Student: What surface does the binder cover on this target, a mobilization protein from Alphaproteobacteria?

The target sequence: MPNLPTATAKKSPNERRAVLEAQRARLDLRIRALTAQERERSRREDARAKIILGGALLAFFRREPVAARALVPRLLPLVAERDRDLVARFFENSG

The starting 88-residue minibinder: MSKREKIVNIIKKIMDKEELTPEEEELFNEFKEIFEKQGFDVEDSLEGLFLFYFAVSIYDEYDLDKEELEENVKELGEVMKKIAEENQ

Computed backbone of the complex, before any changes:
């Protein structure tokens, strides 16, 4: 219903719309950048968590050979097939 | 073959006391320095070699850059040191 803001200058409805569309596009780009940043942070946190927990678990199994003998054979089928032999070799030699 | 697959083969050769090809040596040395800077013995310690395998595998899986790997290996070194101190 209102055509032009009375108190502002003489922007047409088309000019108003173009300004709003530019603002929306700029916000969309900012949201995409923030989303990418959050995904990158999550990726780095996941990698760090896996490396640290894997190291701690290795240290635990080396301390606890009875636990390792009981648990490692049950865990090996869950290891990716391509890595299974190598992982088995590491634990066979720990003891 | 992927970088992970090449590293697995290199590790198997090291465990079997086989010679590495020049290409395998170059790849191994590319990453070895990162671990040795944090005190890991990649060549003569089974624990060090496994941690090398594990960290490099995650580096490849997550497509990290070398700086990210260095940060993680540094933190791994700090954690492993704490664990060693607690075990007496």
């Amino acid at each position: 219903m209102p055509n032009l803001p009375t108190a502002t200058a003489k922007k047409s409805p088309n000019e108003r719309r173009a300004v709003l569309e530019a603002q929306r596009a700029r916000l969309d780009l900012r949201i995409r950048a923030l989303t990418a940043q959050e995904r990158e942070r999550s990726r780095r946190e996941d990698a760090r968590a896996k490396i640290i927990l894997g190291g701690a678990l290795l240290a635990f199994f080396r301390r606890e050979p009875v636990a390792a003998r009981a648990l490692v054979p049950r865990l090996l089928p869950l290891v990716a097939e391509r890595d299974r032999d190598l992982v088995a070799r590491f634990f066979e030699n720990s003891g | 073959m992927s970088k992970r697959e090449k590293i697995v083969n290199i590790i198997k050769k090291i465990m079997d006391k086989e010679e590495l090809t020049p290409e395998e040596e170059e790849l191994f040395n590319e990453f070895k320095e990162i671990f040795e800077k944090q005190g890991f013995d990649v060549e003569d310690s089974l624990e060090g070699l496994f941690l090398f395998y594990f960290a490099v595998s995650i580096y490849d899986e997550y497509d990290l850059d070398k700086e990210e790997l260095e940060e993680n290996v540094k933190e791994l070194g700090e954690v492993m040191k704490k664990i060693a101190e607690e075990n007496q």

Tutor: It covers a helical surface with nonpolar patches around I51, L58 and F90, edged by arginines. All structures and binding outcomes here are computed, not measured.

Student: Each candidate builds on the current lead, initially the starting design. Take Y53L+Y62D. In the binder's third helix, Y53 hydrogen-bonds to target D83 and rests against L86 and F90, while Y62 hydrogen-bonds to target K50 and the R43 backbone.

Tutor: The pair is predicted to be deleterious, with no reliable placement on the target. Losing two aromatic rings may cost too much packing, but their effects cannot be separated.

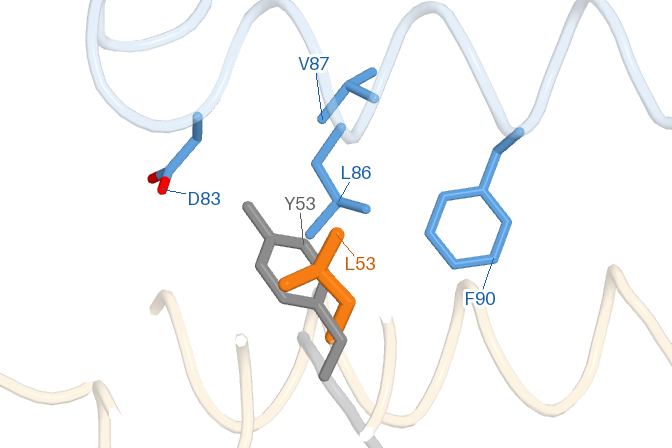
Binder Y53L near target D83, L86, V87 and F90, with the old side chain gray, the new orange and target residues blue. The close-ups each come from a single predicted structure, whose polar contacts are dashed; some don't hold up in repeat predictions, and the text doesn't count them.

Student: What about Y53F+L76N+I83F? In the binder's fourth helix, L76 touches target I51 and I52, and I83 touches A56 and A59.

Tutor: It is far inferior by the score, and its pose is uncertain. A polar asparagine might suit the isoleucines poorly, or a ring might crowd the alanines.

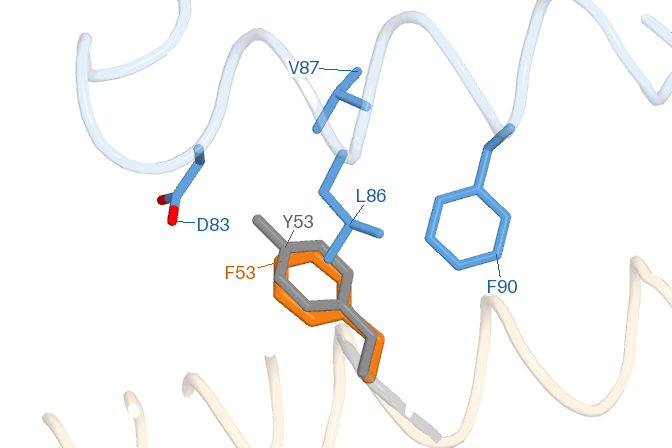
Binder Y53F beside target D83, L86, V87 and F90.

Student: And Y53F+I58V? Binder I58, in the third helix, lies against target A47, K50 and I51.

Tutor: This is predicted to be beneficial and becomes the current lead. F53 gives up the hydrogen bond but adds target V87, while V58 keeps A47 and I51. Either could be responsible, though the tyrosine's hydroxyl appears dispensable.

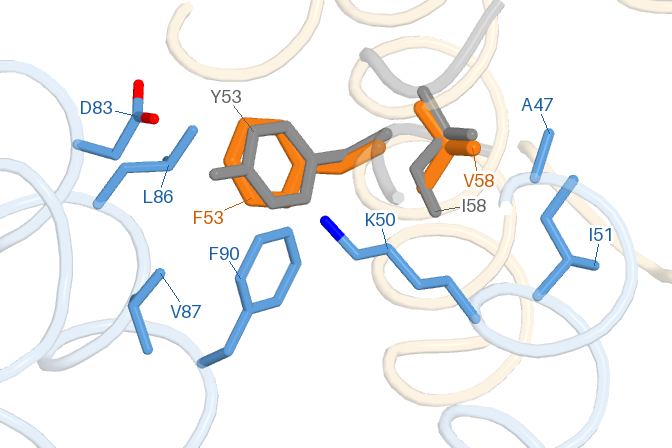
Binder Y53F+I58V with target A47, K50, I51, D83, L86, V87 and F90.

Student: E61K alters a third-helix glutamate that forms a salt bridge with target K50. What happens?

Tutor: The mutation is predicted to be strongly deleterious, leaving no dependable pose. It probably turns attraction into repulsion between two lysines.

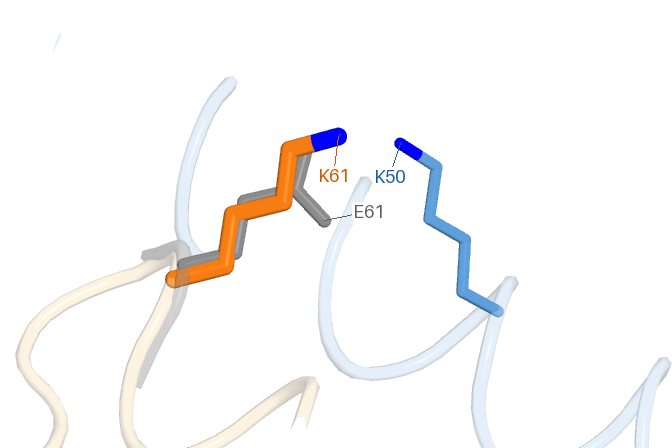
Binder E61K near target K50.

Student: How does E68Y fare? This fourth-helix glutamate pairs with target R43 and touches R44, but sits near the like-charged E40.

Tutor: It is inferior by the score. Tyrosine hydrogen-bonds to the R44 backbone, but the salt bridge goes, as do target contacts from binder D63 and L64. The bridge seems worth the nearby repulsion.

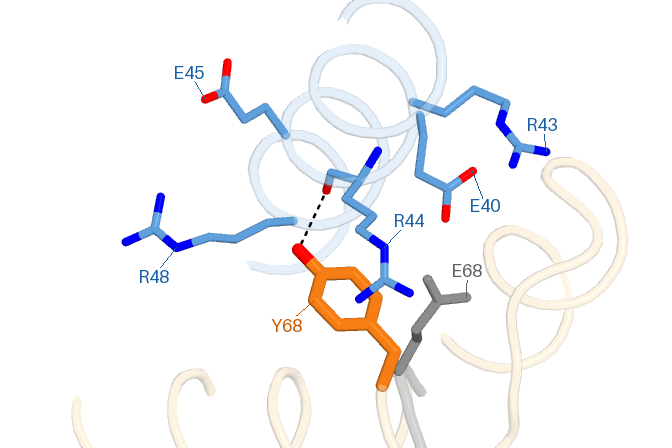
Binder E68Y among target E40, R43, R44, E45 and R48.

Student: Consider R4K+L46K+A55V. First-helix R4 pairs with target D83, close to positive R82. In the third helix, L46 touches target F90 and N93, and A55 touches I51.

Tutor: Superior by the score, this becomes the current lead. K4 keeps D83 without crowding R82, K46 hydrogen-bonds to the R89 backbone, and V55 stays on I51. Less repulsion, the new bond or fuller packing could each contribute.

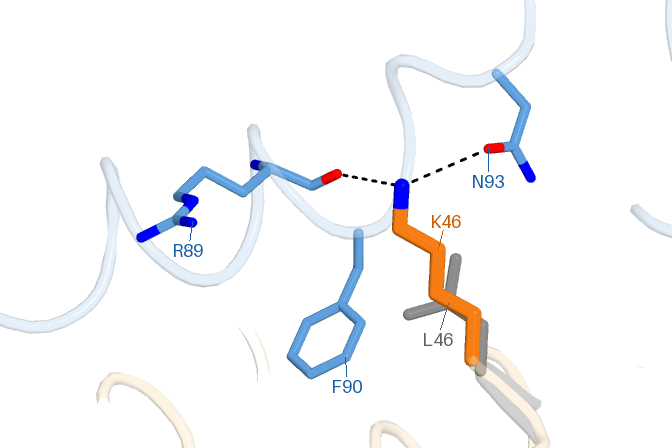
Binder L46K beside target R89, F90 and N93.

Student: What of E5D+D16W? These first-helix acids pair with target R82 and R89, respectively.

Tutor: Together they are predicted to be deleterious. D5 keeps its bridge, but W16 merely leans on R89, and binder I11 and L49 lose target F90. The missing charge pair may be the cost.

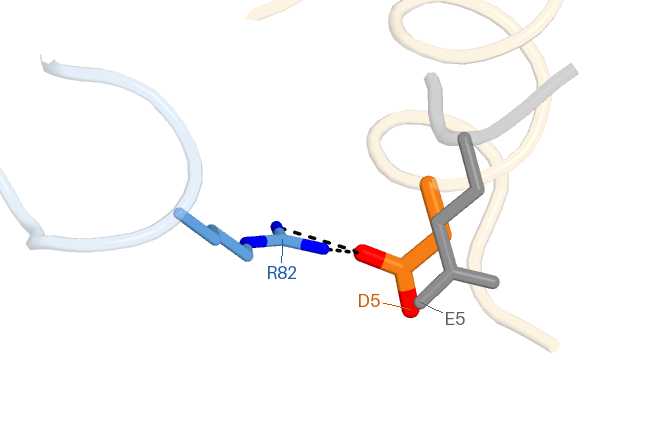
Binder E5D beside target R82.

Student: And M15E+F54Q? First-helix M15 covers target R89 and F90; third-helix F54 covers K50, I51 and G54.

Tutor: The combination is predicted to be neutral, so it is not carried forward. E15 pairs with R89, and Q54 hydrogen-bonds to the target's I51 backbone. New polar bonds may offset lost packing.

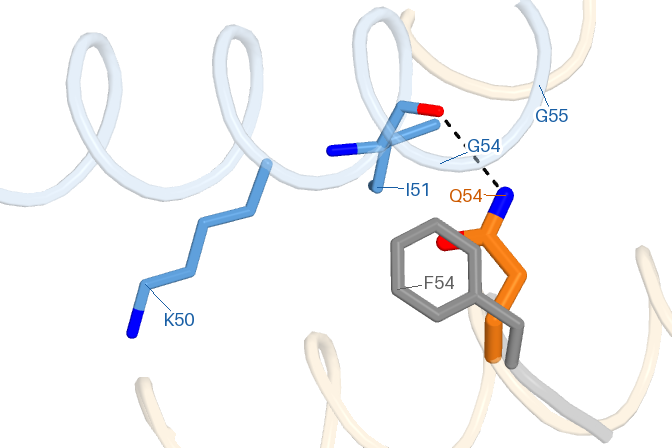
Binder F54Q with target K50, I51, G54 and G55.

Student: Does E47K help? That third-helix glutamate forms a salt bridge with target R62.

Tutor: It is inferior by the score. Lysine only grazes R62, and packing thins at target L58, L86 and V87. Like charges probably loosen this region.

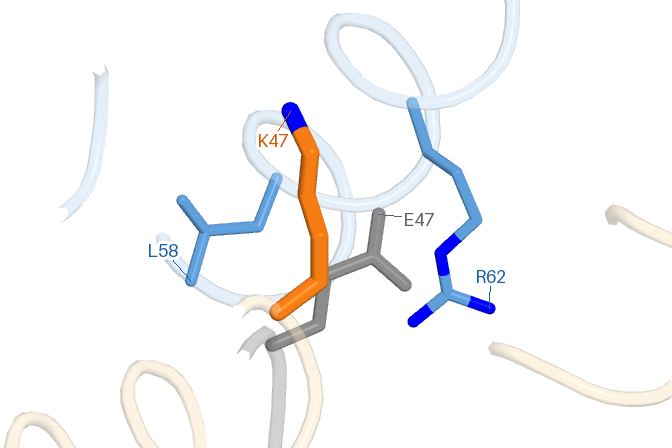
Binder E47K near target L58 and R62.

Student: Take E5P+D63F+A84V. Binder E5 pairs with target R82, loop residue D63 makes a backbone hydrogen bond with R43, and fourth-helix A84 just brushes R63.

Tutor: These are predicted to be severely deleterious, with no trustworthy arrangement of the complex. Proline removes a charge and may strain the helix, but the other mutations could matter too.

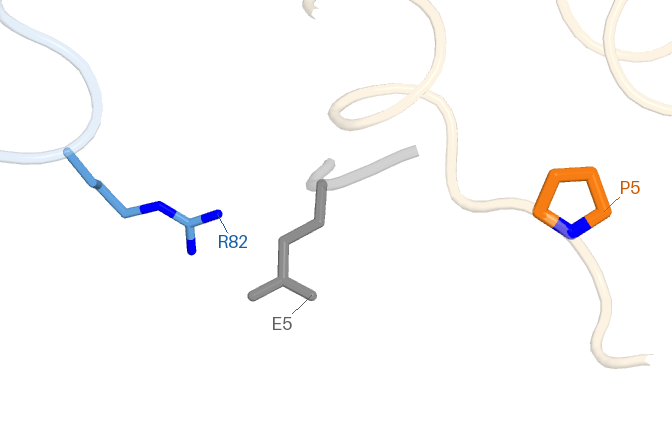
Binder E5P near target R82, with the variant laid onto the earlier design's pose.

Student: What about F50I+V55F+Y62L in the third helix? Binder F50 touches target L58, V87, F90 and F91, V55 touches I51, and Y62 spans R43, D46, A47 and K50.

Tutor: This candidate is far inferior by the score and has no convincing pose. Removing two well-connected rings while adding bulk against I51 plausibly spoils the fit.

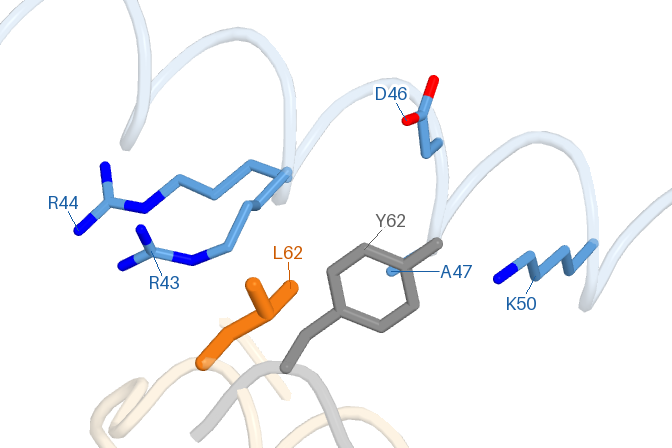
Binder Y62L among target R43, R44, D46, A47 and K50.

Student: And Y62M alone, replacing that tyrosine with its hydrogen bonds to target R43 and K50?

Tutor: It is predicted to be deleterious. Methionine touches R43 and R44 but makes neither bond, and binder E61 loses its bridge to K50. Tyrosine may hold that lysine in place, consistent with the setbacks involving aspartate and leucine here.

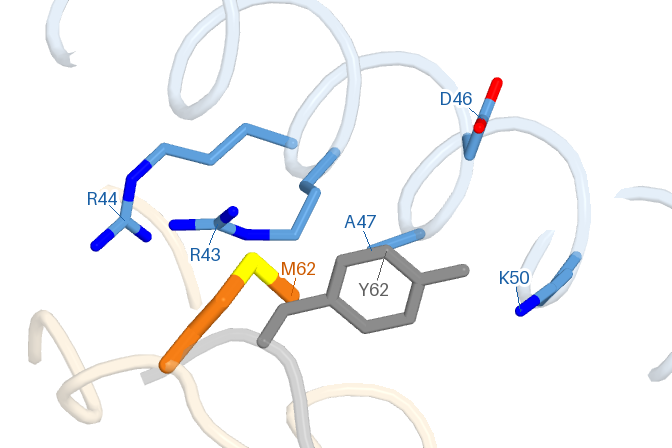
Binder Y62M among target R43, R44, D46, A47 and K50.

Student: How about K46E? The binder's lysine bonds to the target's R89 backbone and touches F90.

Tutor: The reversal is inferior by the score. Glutamate hydrogen-bonds to target N93 but loses both earlier contacts. Lysine can donate a hydrogen bond to a backbone carbonyl, which may explain its advantage.

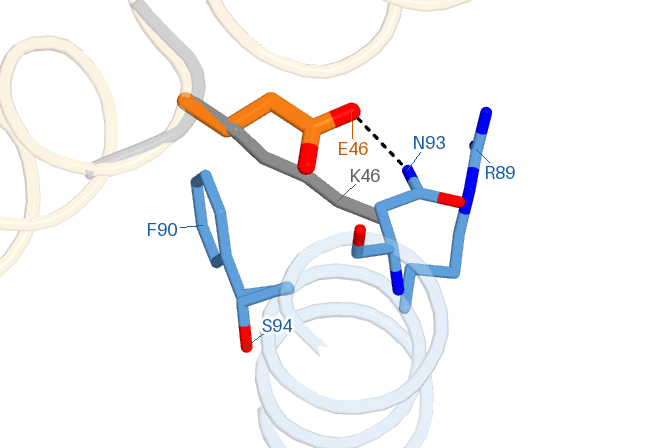
Binder K46E near target R89, F90, N93 and S94.

Student: Consider L51I+E75A. The binder's third-helix L51 touches target L58, while fourth-helix E75 pairs with R48 and touches I52.

Tutor: The predicted effect is neutral, and the current lead stays. Both new side chains barely reach their partners, while binder F54 picks up L58. The R48 bridge may be expendable, or its loss compensated.

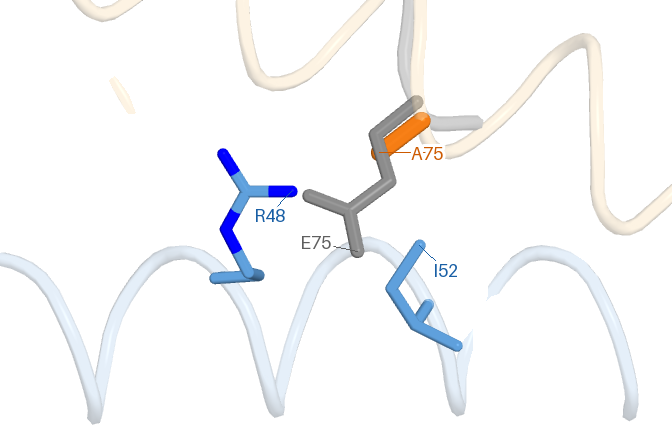
Binder E75A beside target R48 and I52.

Student: What does F54N do? The binder's ring lies over target K50, I51 and G54.

Tutor: It is predicted to be beneficial, giving a new current lead. Asparagine only skims those residues, while binder E47 regains target L58 and F53 regains F90. Less bulk may let the neighbors settle, but the neutral glutamine candidate regained the same contacts, so they don't fully explain the gain.

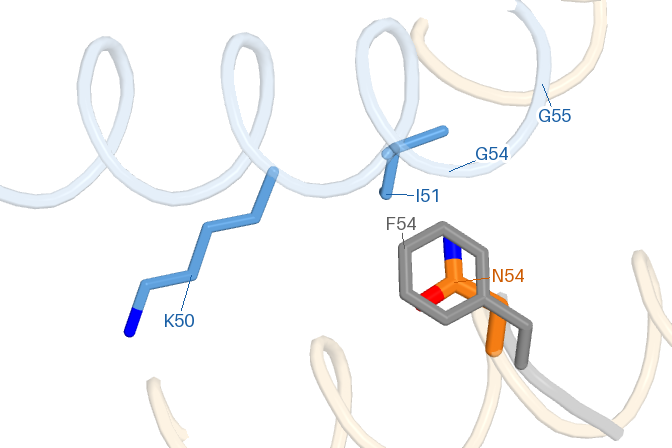
Binder F54N with target K50, I51, G54 and G55.

Student: And L76I, where the fourth-helix leucine rests on target I51 and I52?

Tutor: By the score it is far inferior. Isoleucine keeps only I51, and binder L51, D63 and L64 lose target contacts. Branching nearer the backbone may shift the helix. Leucine's shape seems to matter, which also fits the asparagine candidate.

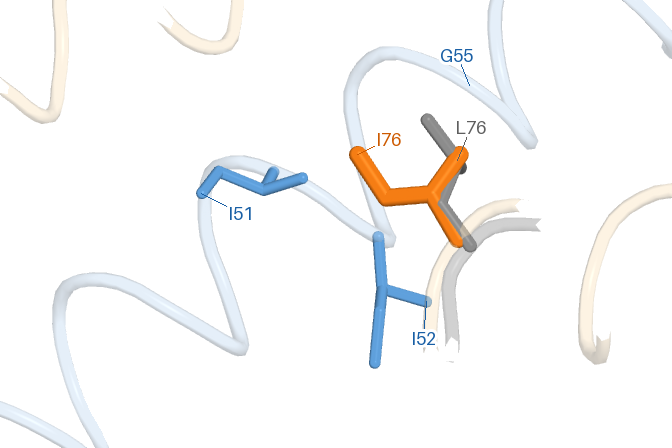
Binder L76I near target I51, I52 and G55.

Student: Which design is best overall?

Tutor: The one carrying R4K+L46K+Y53F+F54N+A55V+I58V. It is far superior to the start by the score, with a confidently predicted interface.

Its sequence: MSKKEKIVNIIKKIMDKEELTPEEEELFNEFKEIFEKQGFDVEDSKEGLFLFFNVVSVYDEYDLDKEELEENVKELGEVMKKIAEENQ

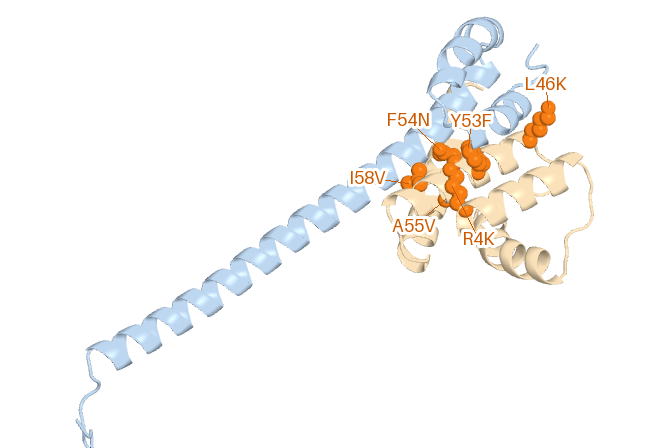
The final complex, target pale blue and binder pale orange, with side chains that differ from the start as orange spheres.

Student: So what does this target want from a binder?

Tutor: The predictions favor well-fitted nonpolar side chains bordered by complementary charges. Binder L76 suits target I51 and I52, and Y62 supplies a ring and hydrogen bonds around R43 and K50. Phenylalanines at binder 50 and 53 cover the patch around target F90, though neither was changed alone. At binder 54, a small asparagine is preferred to phenylalanine.

They also favor glutamates at binder 47, 61 and 68, facing target R62, K50 and R43, but lysine over glutamate at 46, by the R89 backbone. The changes to avoid are reversing the charges at 46, 47 or 61, trading away E68 or Y62, and replacing L76, even with isoleucine.